# Changing a minibinder against a PadR domain

The starting design is a 73-residue helical minibinder, and its target is a bacterial transcription regulator PadR N-terminal domain-containing protein. All structures and outcomes here are computed, and none has been confirmed by experiment.

Target sequence: MTLALRGPFEATLLATVAALGDGASGLDVRRVIAERTGRSYAVGGIYTGLQRLETKGFVVARTDEPRAIRGGRTRRLFSITAIGVRALDDFRHRATLSWSLPSSLTPDPA

Starting design: SRRRLRRRMRRIIRRRARRYSRETGVSLDEISDALWELAGGNDDALSEFRAFRDFFGDDEELDEVERLAEALA

Target residues are always marked as such, and all others belong to the binder. From helix 1, Y20 lies against target G44 and hydrogen bonds to its backbone and to target T48, which T24 also touches. Loop residue V26 joins E30 and A34 of helix 2 around target Y47, and E30 forms a salt bridge with target R76.

Also in helix 2, D33 and W36 meet target R73, E37 touches target L27 and pairs with target R70, and L38 rests on target L27 and V43. In helix 3, D54 and F55 make backbone-to-backbone hydrogen bonds with target V43 and G44, respectively.

1. The first mutant is L28E+W36R+L46Y+F49Y. W36 leans on target R73, while L28 in helix 2 and L46 and F49 in helix 3 make no steady target contact. In this variant, the predicted interaction with the target is weakened. R36 only grazes target R73, and E37 loses its salt bridge to target R70. The other changes might disturb the binder's own packing, but none of the four can be singled out.

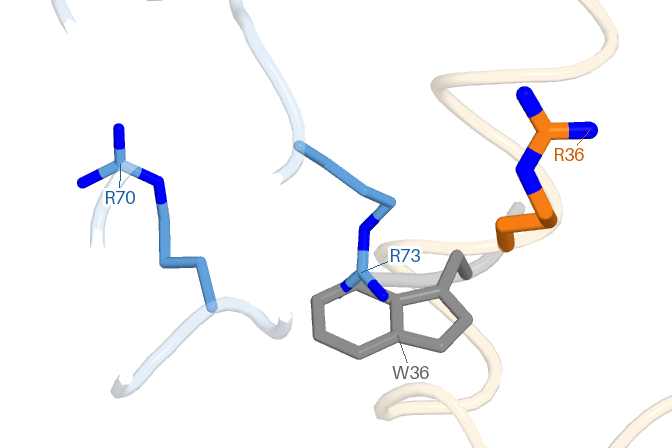
W36R near target R70 and R73, with the old side chain gray, the new one orange and target residues blue. Here and below, any dashes link polar atoms that lie close in one sampled model; only those that persist from model to model count as bonds in the text.

2. G25H+A34M alters a loop glycine that skims target Q51 and the alanine against target Y47. With these changes, binding would probably be severely compromised. The binder has no reliable placement on the target, so new contacts cannot be read. Methionine may be too long for the site, or the loop may need glycine's backbone freedom.

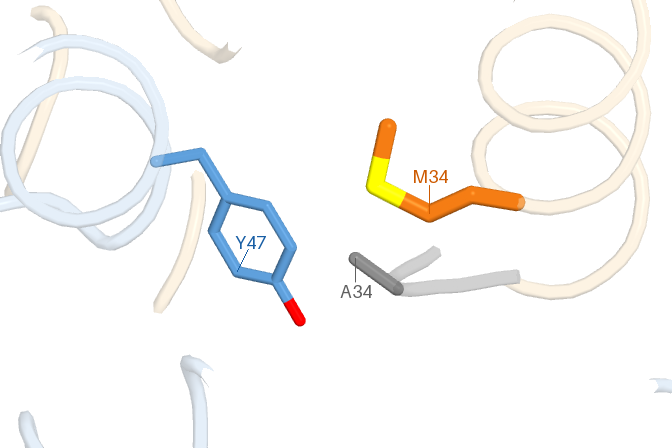
A34M overlaid on the earlier design's pose, beside target Y47.

3. D33L+F55Q replaces the aspartate against target R73 and the phenylalanine covering target V43, G44 and Y47. After these changes, the binder shows a large loss in predicted affinity relative to the running best. Its position becomes uncertain. Exchanging an aromatic ring for a polar amide plausibly costs hydrophobic packing, although this mutant cannot separate the two changes.

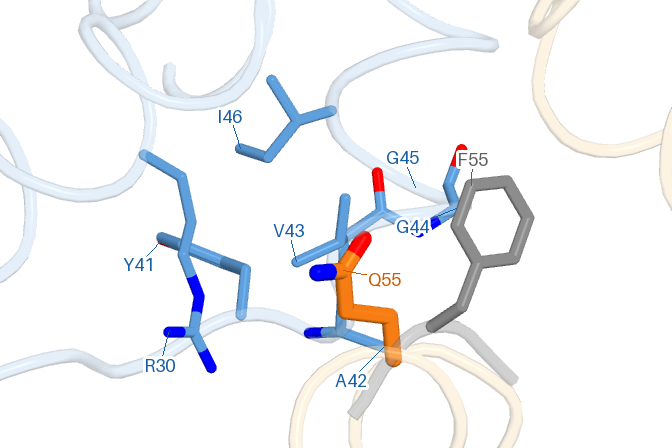
F55Q overlaid on the earlier pose, among target residues including V43 and G44.

4. D33L now comes alone, again replacing the aspartate beside target R73. The modelled interaction is weakened. Leucine touches target R73, T74 and R75, while the bridge from E37 to target R70 disappears. This arginine-rich loop probably suits an acid better than a hydrocarbon. The loss is milder than in mutant 3, suggesting that F55Q adds damage there.

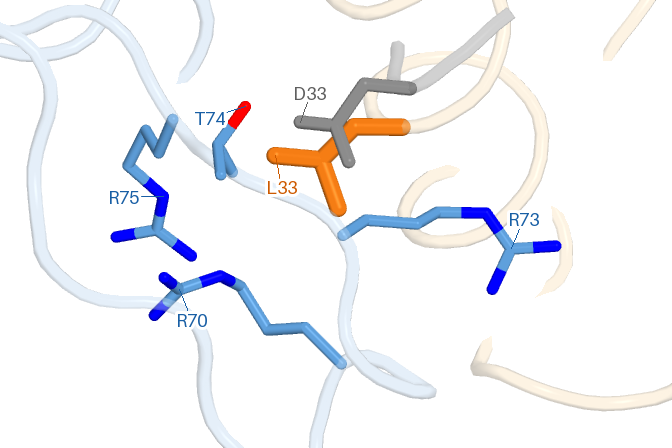
D33L with target R70, R73, T74 and R75.

5. G25Q+D54Y changes the glycine near target Q51 and the aspartate whose backbone bonds to target V43. Binding would probably be greatly impaired by this pair. No dependable bound arrangement emerges. A backbone bond needs no particular side chain, but a bulky tyrosine could upset its geometry; losing the loop glycine, as in mutant 2, is another candidate.

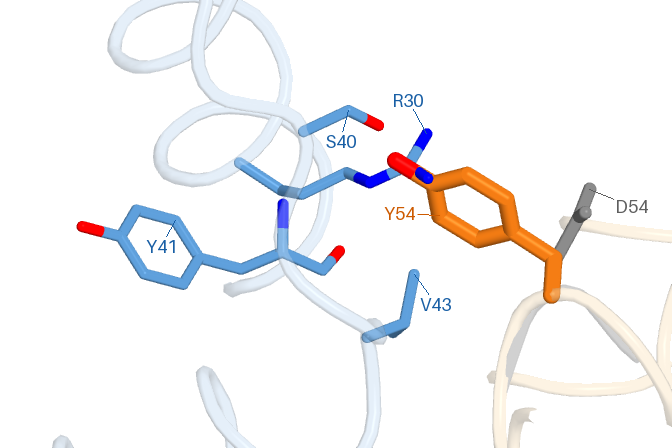
D54Y overlaid on the earlier pose, with target R30, S40, Y41 and V43.

6. E30R+D33G removes two acids from helix 2. E30 touches target Y47 and pairs with target R76, and D33 contacts target R73. The binder shows a steep fall in computed affinity and cannot be placed with confidence. Arginine at 30 may repel target R76, and glycine may loosen the helix.

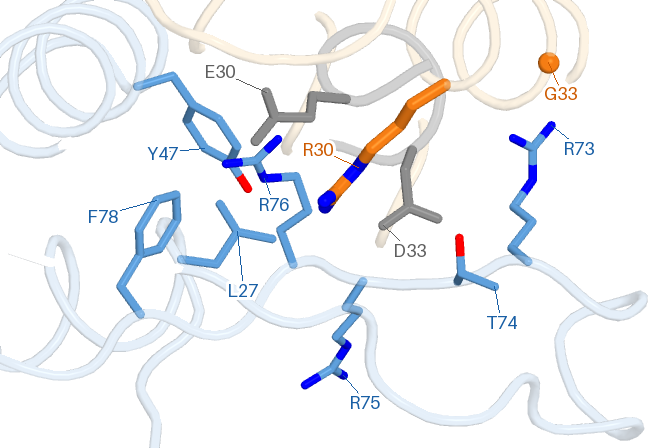
E30R+D33G overlaid on the earlier pose, with target residues including Y47, R73 and R76.

7. V26D changes only the loop valine that rests on target Y47. In this variant, the predicted interaction is greatly weakened. The binding geometry is left unresolved. A likely reason is that aspartate gives up nonpolar contact and brings a charge that is costly to shield from water.

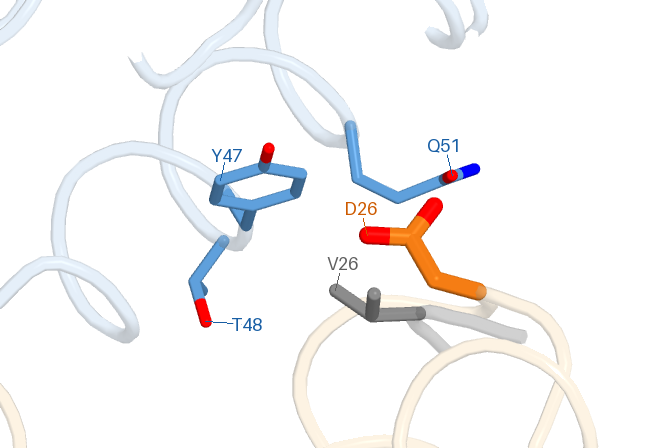
V26D overlaid on the earlier pose, with target Y47, T48 and Q51.

8. E30R+D33E changes the partner of target R76 and lengthens the acid beside target R73. With this pair, binding would probably be badly compromised. There is no trustworthy pose. Keeping a helix-friendly acid at 33 does not rescue the design, which points toward the charge reversal shared with mutant 6, without isolating it.

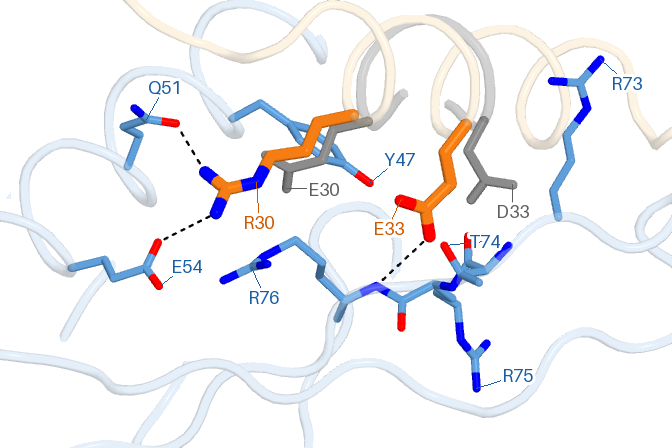
E30R+D33E with target residues including Y47, R73, R75 and R76.

9. D33I+A34G+L38E+F56A alters the contacts of D33 with target R73, A34 with target Y47, and L38 with target L27 and V43. F56, in helix 3, only brushes target A42. Predicted affinity drops far below that of the running best, and the binder finds no clear seat. A charge facing nonpolar target residues is one plausible cause, alongside a lost acid and poorer packing within the binder.

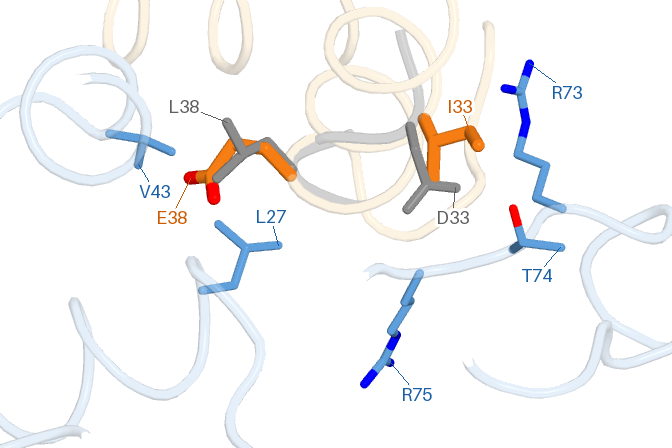
L38E and D33I overlaid on the earlier pose, with target L27, V43, R73, T74 and R75.

10. Y20E replaces the tyrosine that covers target G44 and hydrogen bonds to it and to target T48. The computed interaction is much weakened, with no convincing placement. Glycine leaves the target's helix backbone exposed, and a flat ring probably covers that surface better than a flexible, charged side chain.

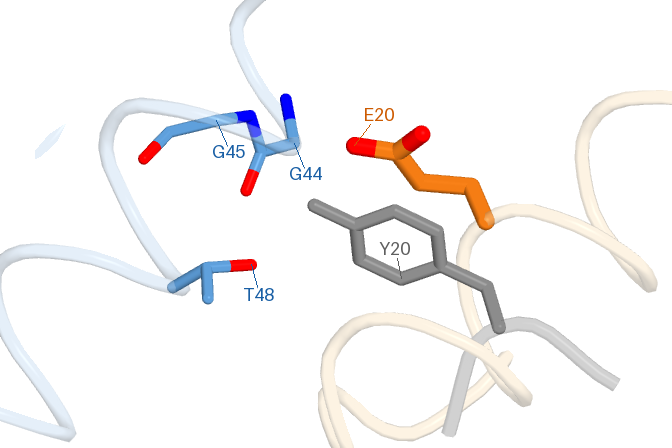
Y20E with target G44, G45 and T48.

11. L35F enlarges a helix 2 residue that has no steady target contact. With this change, binding would probably be improved, and the mutant becomes the running best. F35 also stays off the target, but Y20 gains a hydrogen bond to the backbone of target T48, and F55 gains a backbone bond with target V43. The ring may act indirectly, by adjusting how the binder's helices pack. F55 loses contact with target Y47 and E37 loses its bridge to target R70, so that bridge alone is unlikely to explain mutants 1 and 4.

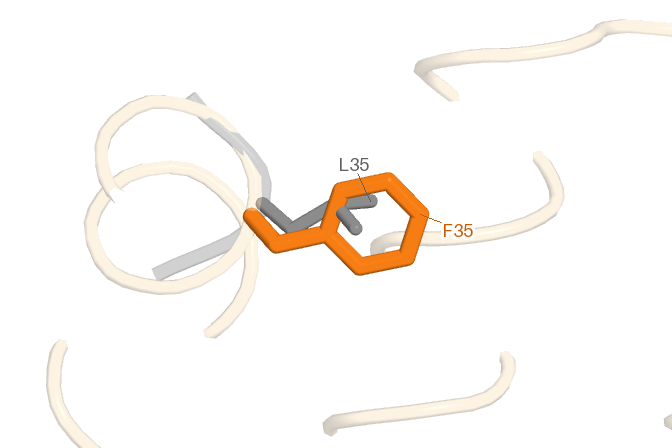
L35F, with no target residue close enough to draw.

12. E37P+L38V, made with F35 in place, changes two residues that touch target L27, with L38 also reaching target V43. The binder shows a large loss in expected affinity, and its docking is uncertain. Proline lacks the backbone amide hydrogen that a helix uses and may distort helix 2, while valine may fall short of leucine's contacts.

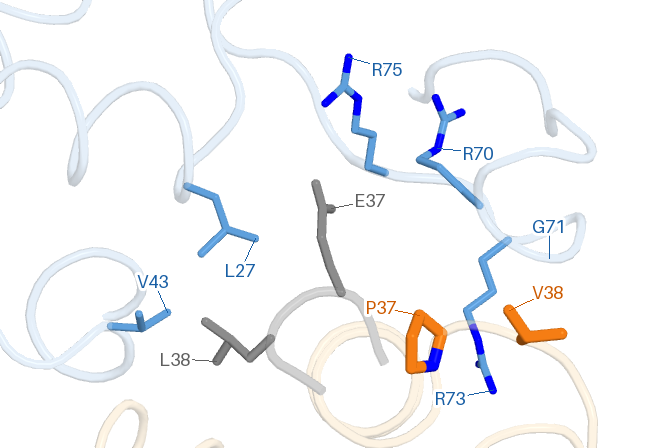
E37P+L38V overlaid on the earlier pose, with target residues including L27 and V43.

13. Y20R+E30L+L38V+F55Y spans three helices. Y20 meets target G44 and T48, E30 target Y47 and R76, L38 target L27 and V43, and F55 target V43 and G44. In this variant, the modelled interaction is sharply weakened. No reliable complex is obtained. Losing both the ring at 20 and the acid at 30 could account for this, but the four effects cannot be separated.

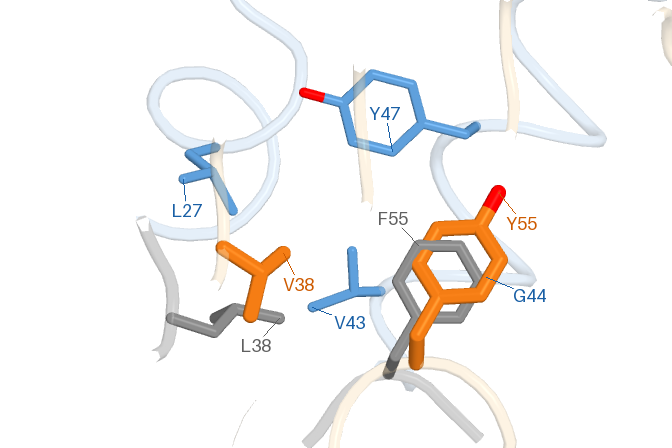
F55Y and L38V with target L27, V43, G44 and Y47.

14. R19K+Y20F+W36R+E70A changes the tyrosine bonded to target G44 and T48, and the tryptophan now lying along target I69, R70, G71 and R73. R19 in helix 1 and E70 in helix 4 have no steady target contact. With these changes, binding would probably be improved, and all four pass into the running best.

F20 still covers target G44 without tyrosine's hydrogen bonds, while K19, R36 and A70 make no lasting contact. E30 and D33 gain hydrogen bonds to the backbones of target R76 and T74, respectively. T24 trades contact with target T48 for a backbone bond to target Q51, and S32 loses a bond to target R73. Helix 2 may settle better against the target loop, though no single change earns the credit. W36R also appears in mutant 1, a reminder that a group's outcome says little about each member.

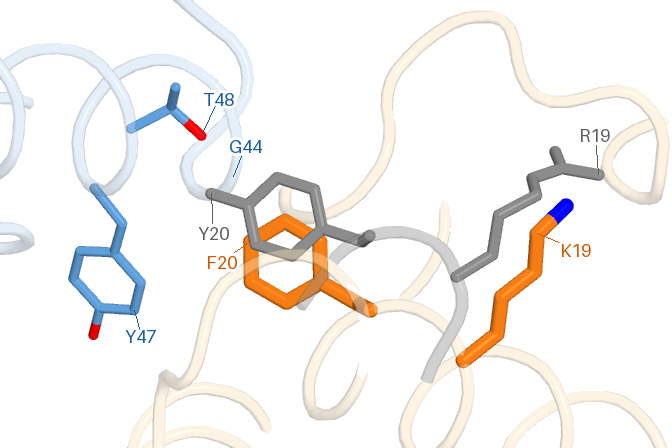
Y20F and R19K with target G44, Y47 and T48.

15. T24M+E30H+E37I+F55I changes the threonine bonded to target Q51, the glutamates paired with target R76 and R73, and the ring now on target V43, G44 and Y47. Predicted affinity falls far short of the running best. The pose is too doubtful to interpret. Removing two acids and an aromatic surface together probably strips away too much of the interface.

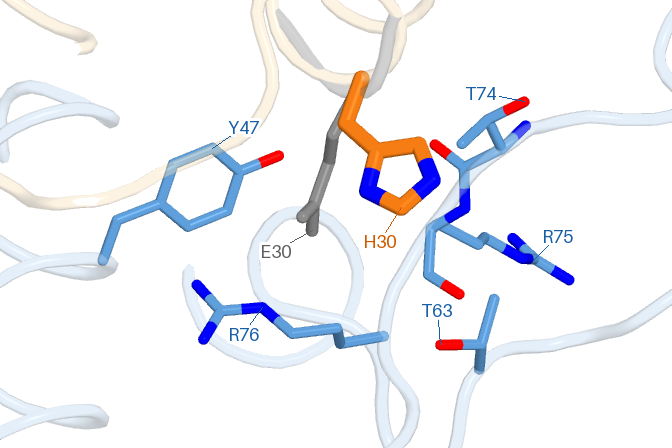
E30H overlaid on the earlier pose, with target residues including Y47, R75 and R76.

16. A17K+A34V replaces a helix 1 alanine with no steady target contact and the helix 2 alanine against target Y47. In this variant, the predicted interaction is strengthened, making it the running best. V34 touches both target L27 and Y47, while K17 stays off the interface. V26 shifts from target Y47 to target Q51, F55 leaves target Y47, and D54 loses a salt bridge with target R30. Valine plausibly fills a small hydrophobic gap, although K17 may contribute indirectly.

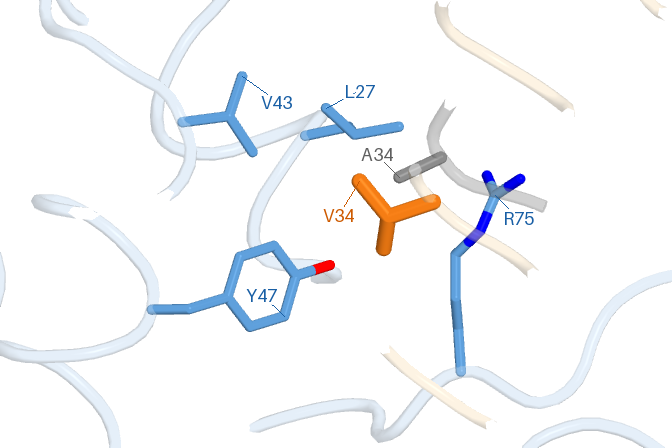
A34V with target L27, V43, Y47 and R75.

17. V34Y+L38M changes the valine on target L27 and Y47 and the leucine on target V43. With this pair, binding would probably be heavily compromised. Y34 contacts target L27 and V43, M38 has no steady contact, and E30 stops packing against target Y47 and R76. F20 and V26 gain contact with target Y47, and T24 a backbone bond to target R76. The large ring may displace its neighbors and shift the interface, consistent with a size limit at 34.

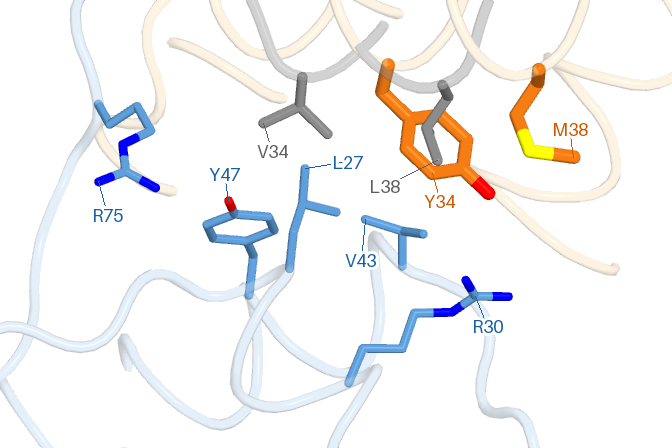
V34Y+L38M with target L27, R30, V43, Y47 and R75.

18. E61D shortens a helix 4 acid that has no steady target contact. After this change, the binder shows roughly the same predicted affinity as the running best, which is retained. D61 likewise stays clear of the target, and keeping the charge probably leaves its surroundings little altered.

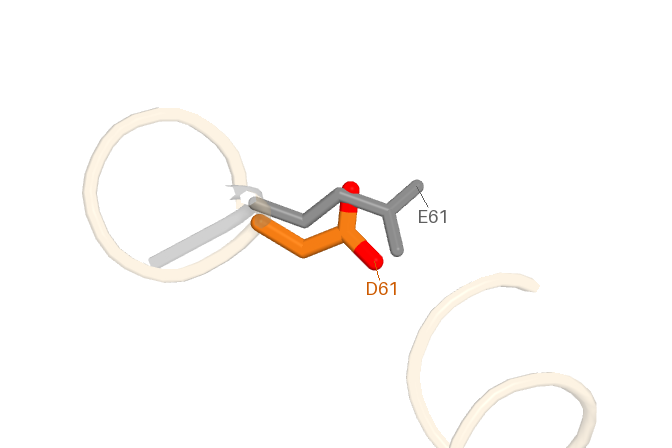
E61D, with no target residue near enough to show.

The best design overall is mutant 16, which carries A17K+R19K+Y20F+A34V+L35F+W36R+E70A and is predicted to bind far better than the start, with a confidently modelled interface.

Final design: SRRRLRRRMRRIIRRRKRKFSRETGVSLDEISDVFRELAGGNDDALSEFRAFRDFFGDDEELDEVERLAAALA

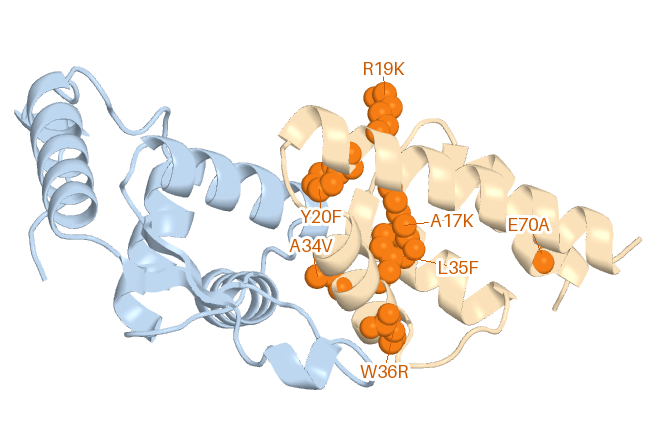
The whole final complex, with the target pale blue, the binder pale orange and side chains that differ from the start as orange spheres.

The predictions favor a closely fitted nonpolar patch with acids along one side. The patch uses aromatic rings at 20 and 55 over target G44 and V43, valine at 26, a compact hydrophobic residue such as valine at 34 against target L27 and Y47, and leucine at 38. The backbones of 54 and 55 add hydrogen bonds. The acids at 30, 33 and 37 face the target's arginines, with E30 finally pairing with target R76, and D33 and E37 with target R75. Away from direct contact, phenylalanine is favored over leucine at 35.

Single changes argue against an acid at 20 or 26 and against leucine at 33. With less certainty, combined changes argue against a positive charge at 30, bulky residues at 34, glycine or proline within helix 2, and replacing G25, L38 or F55.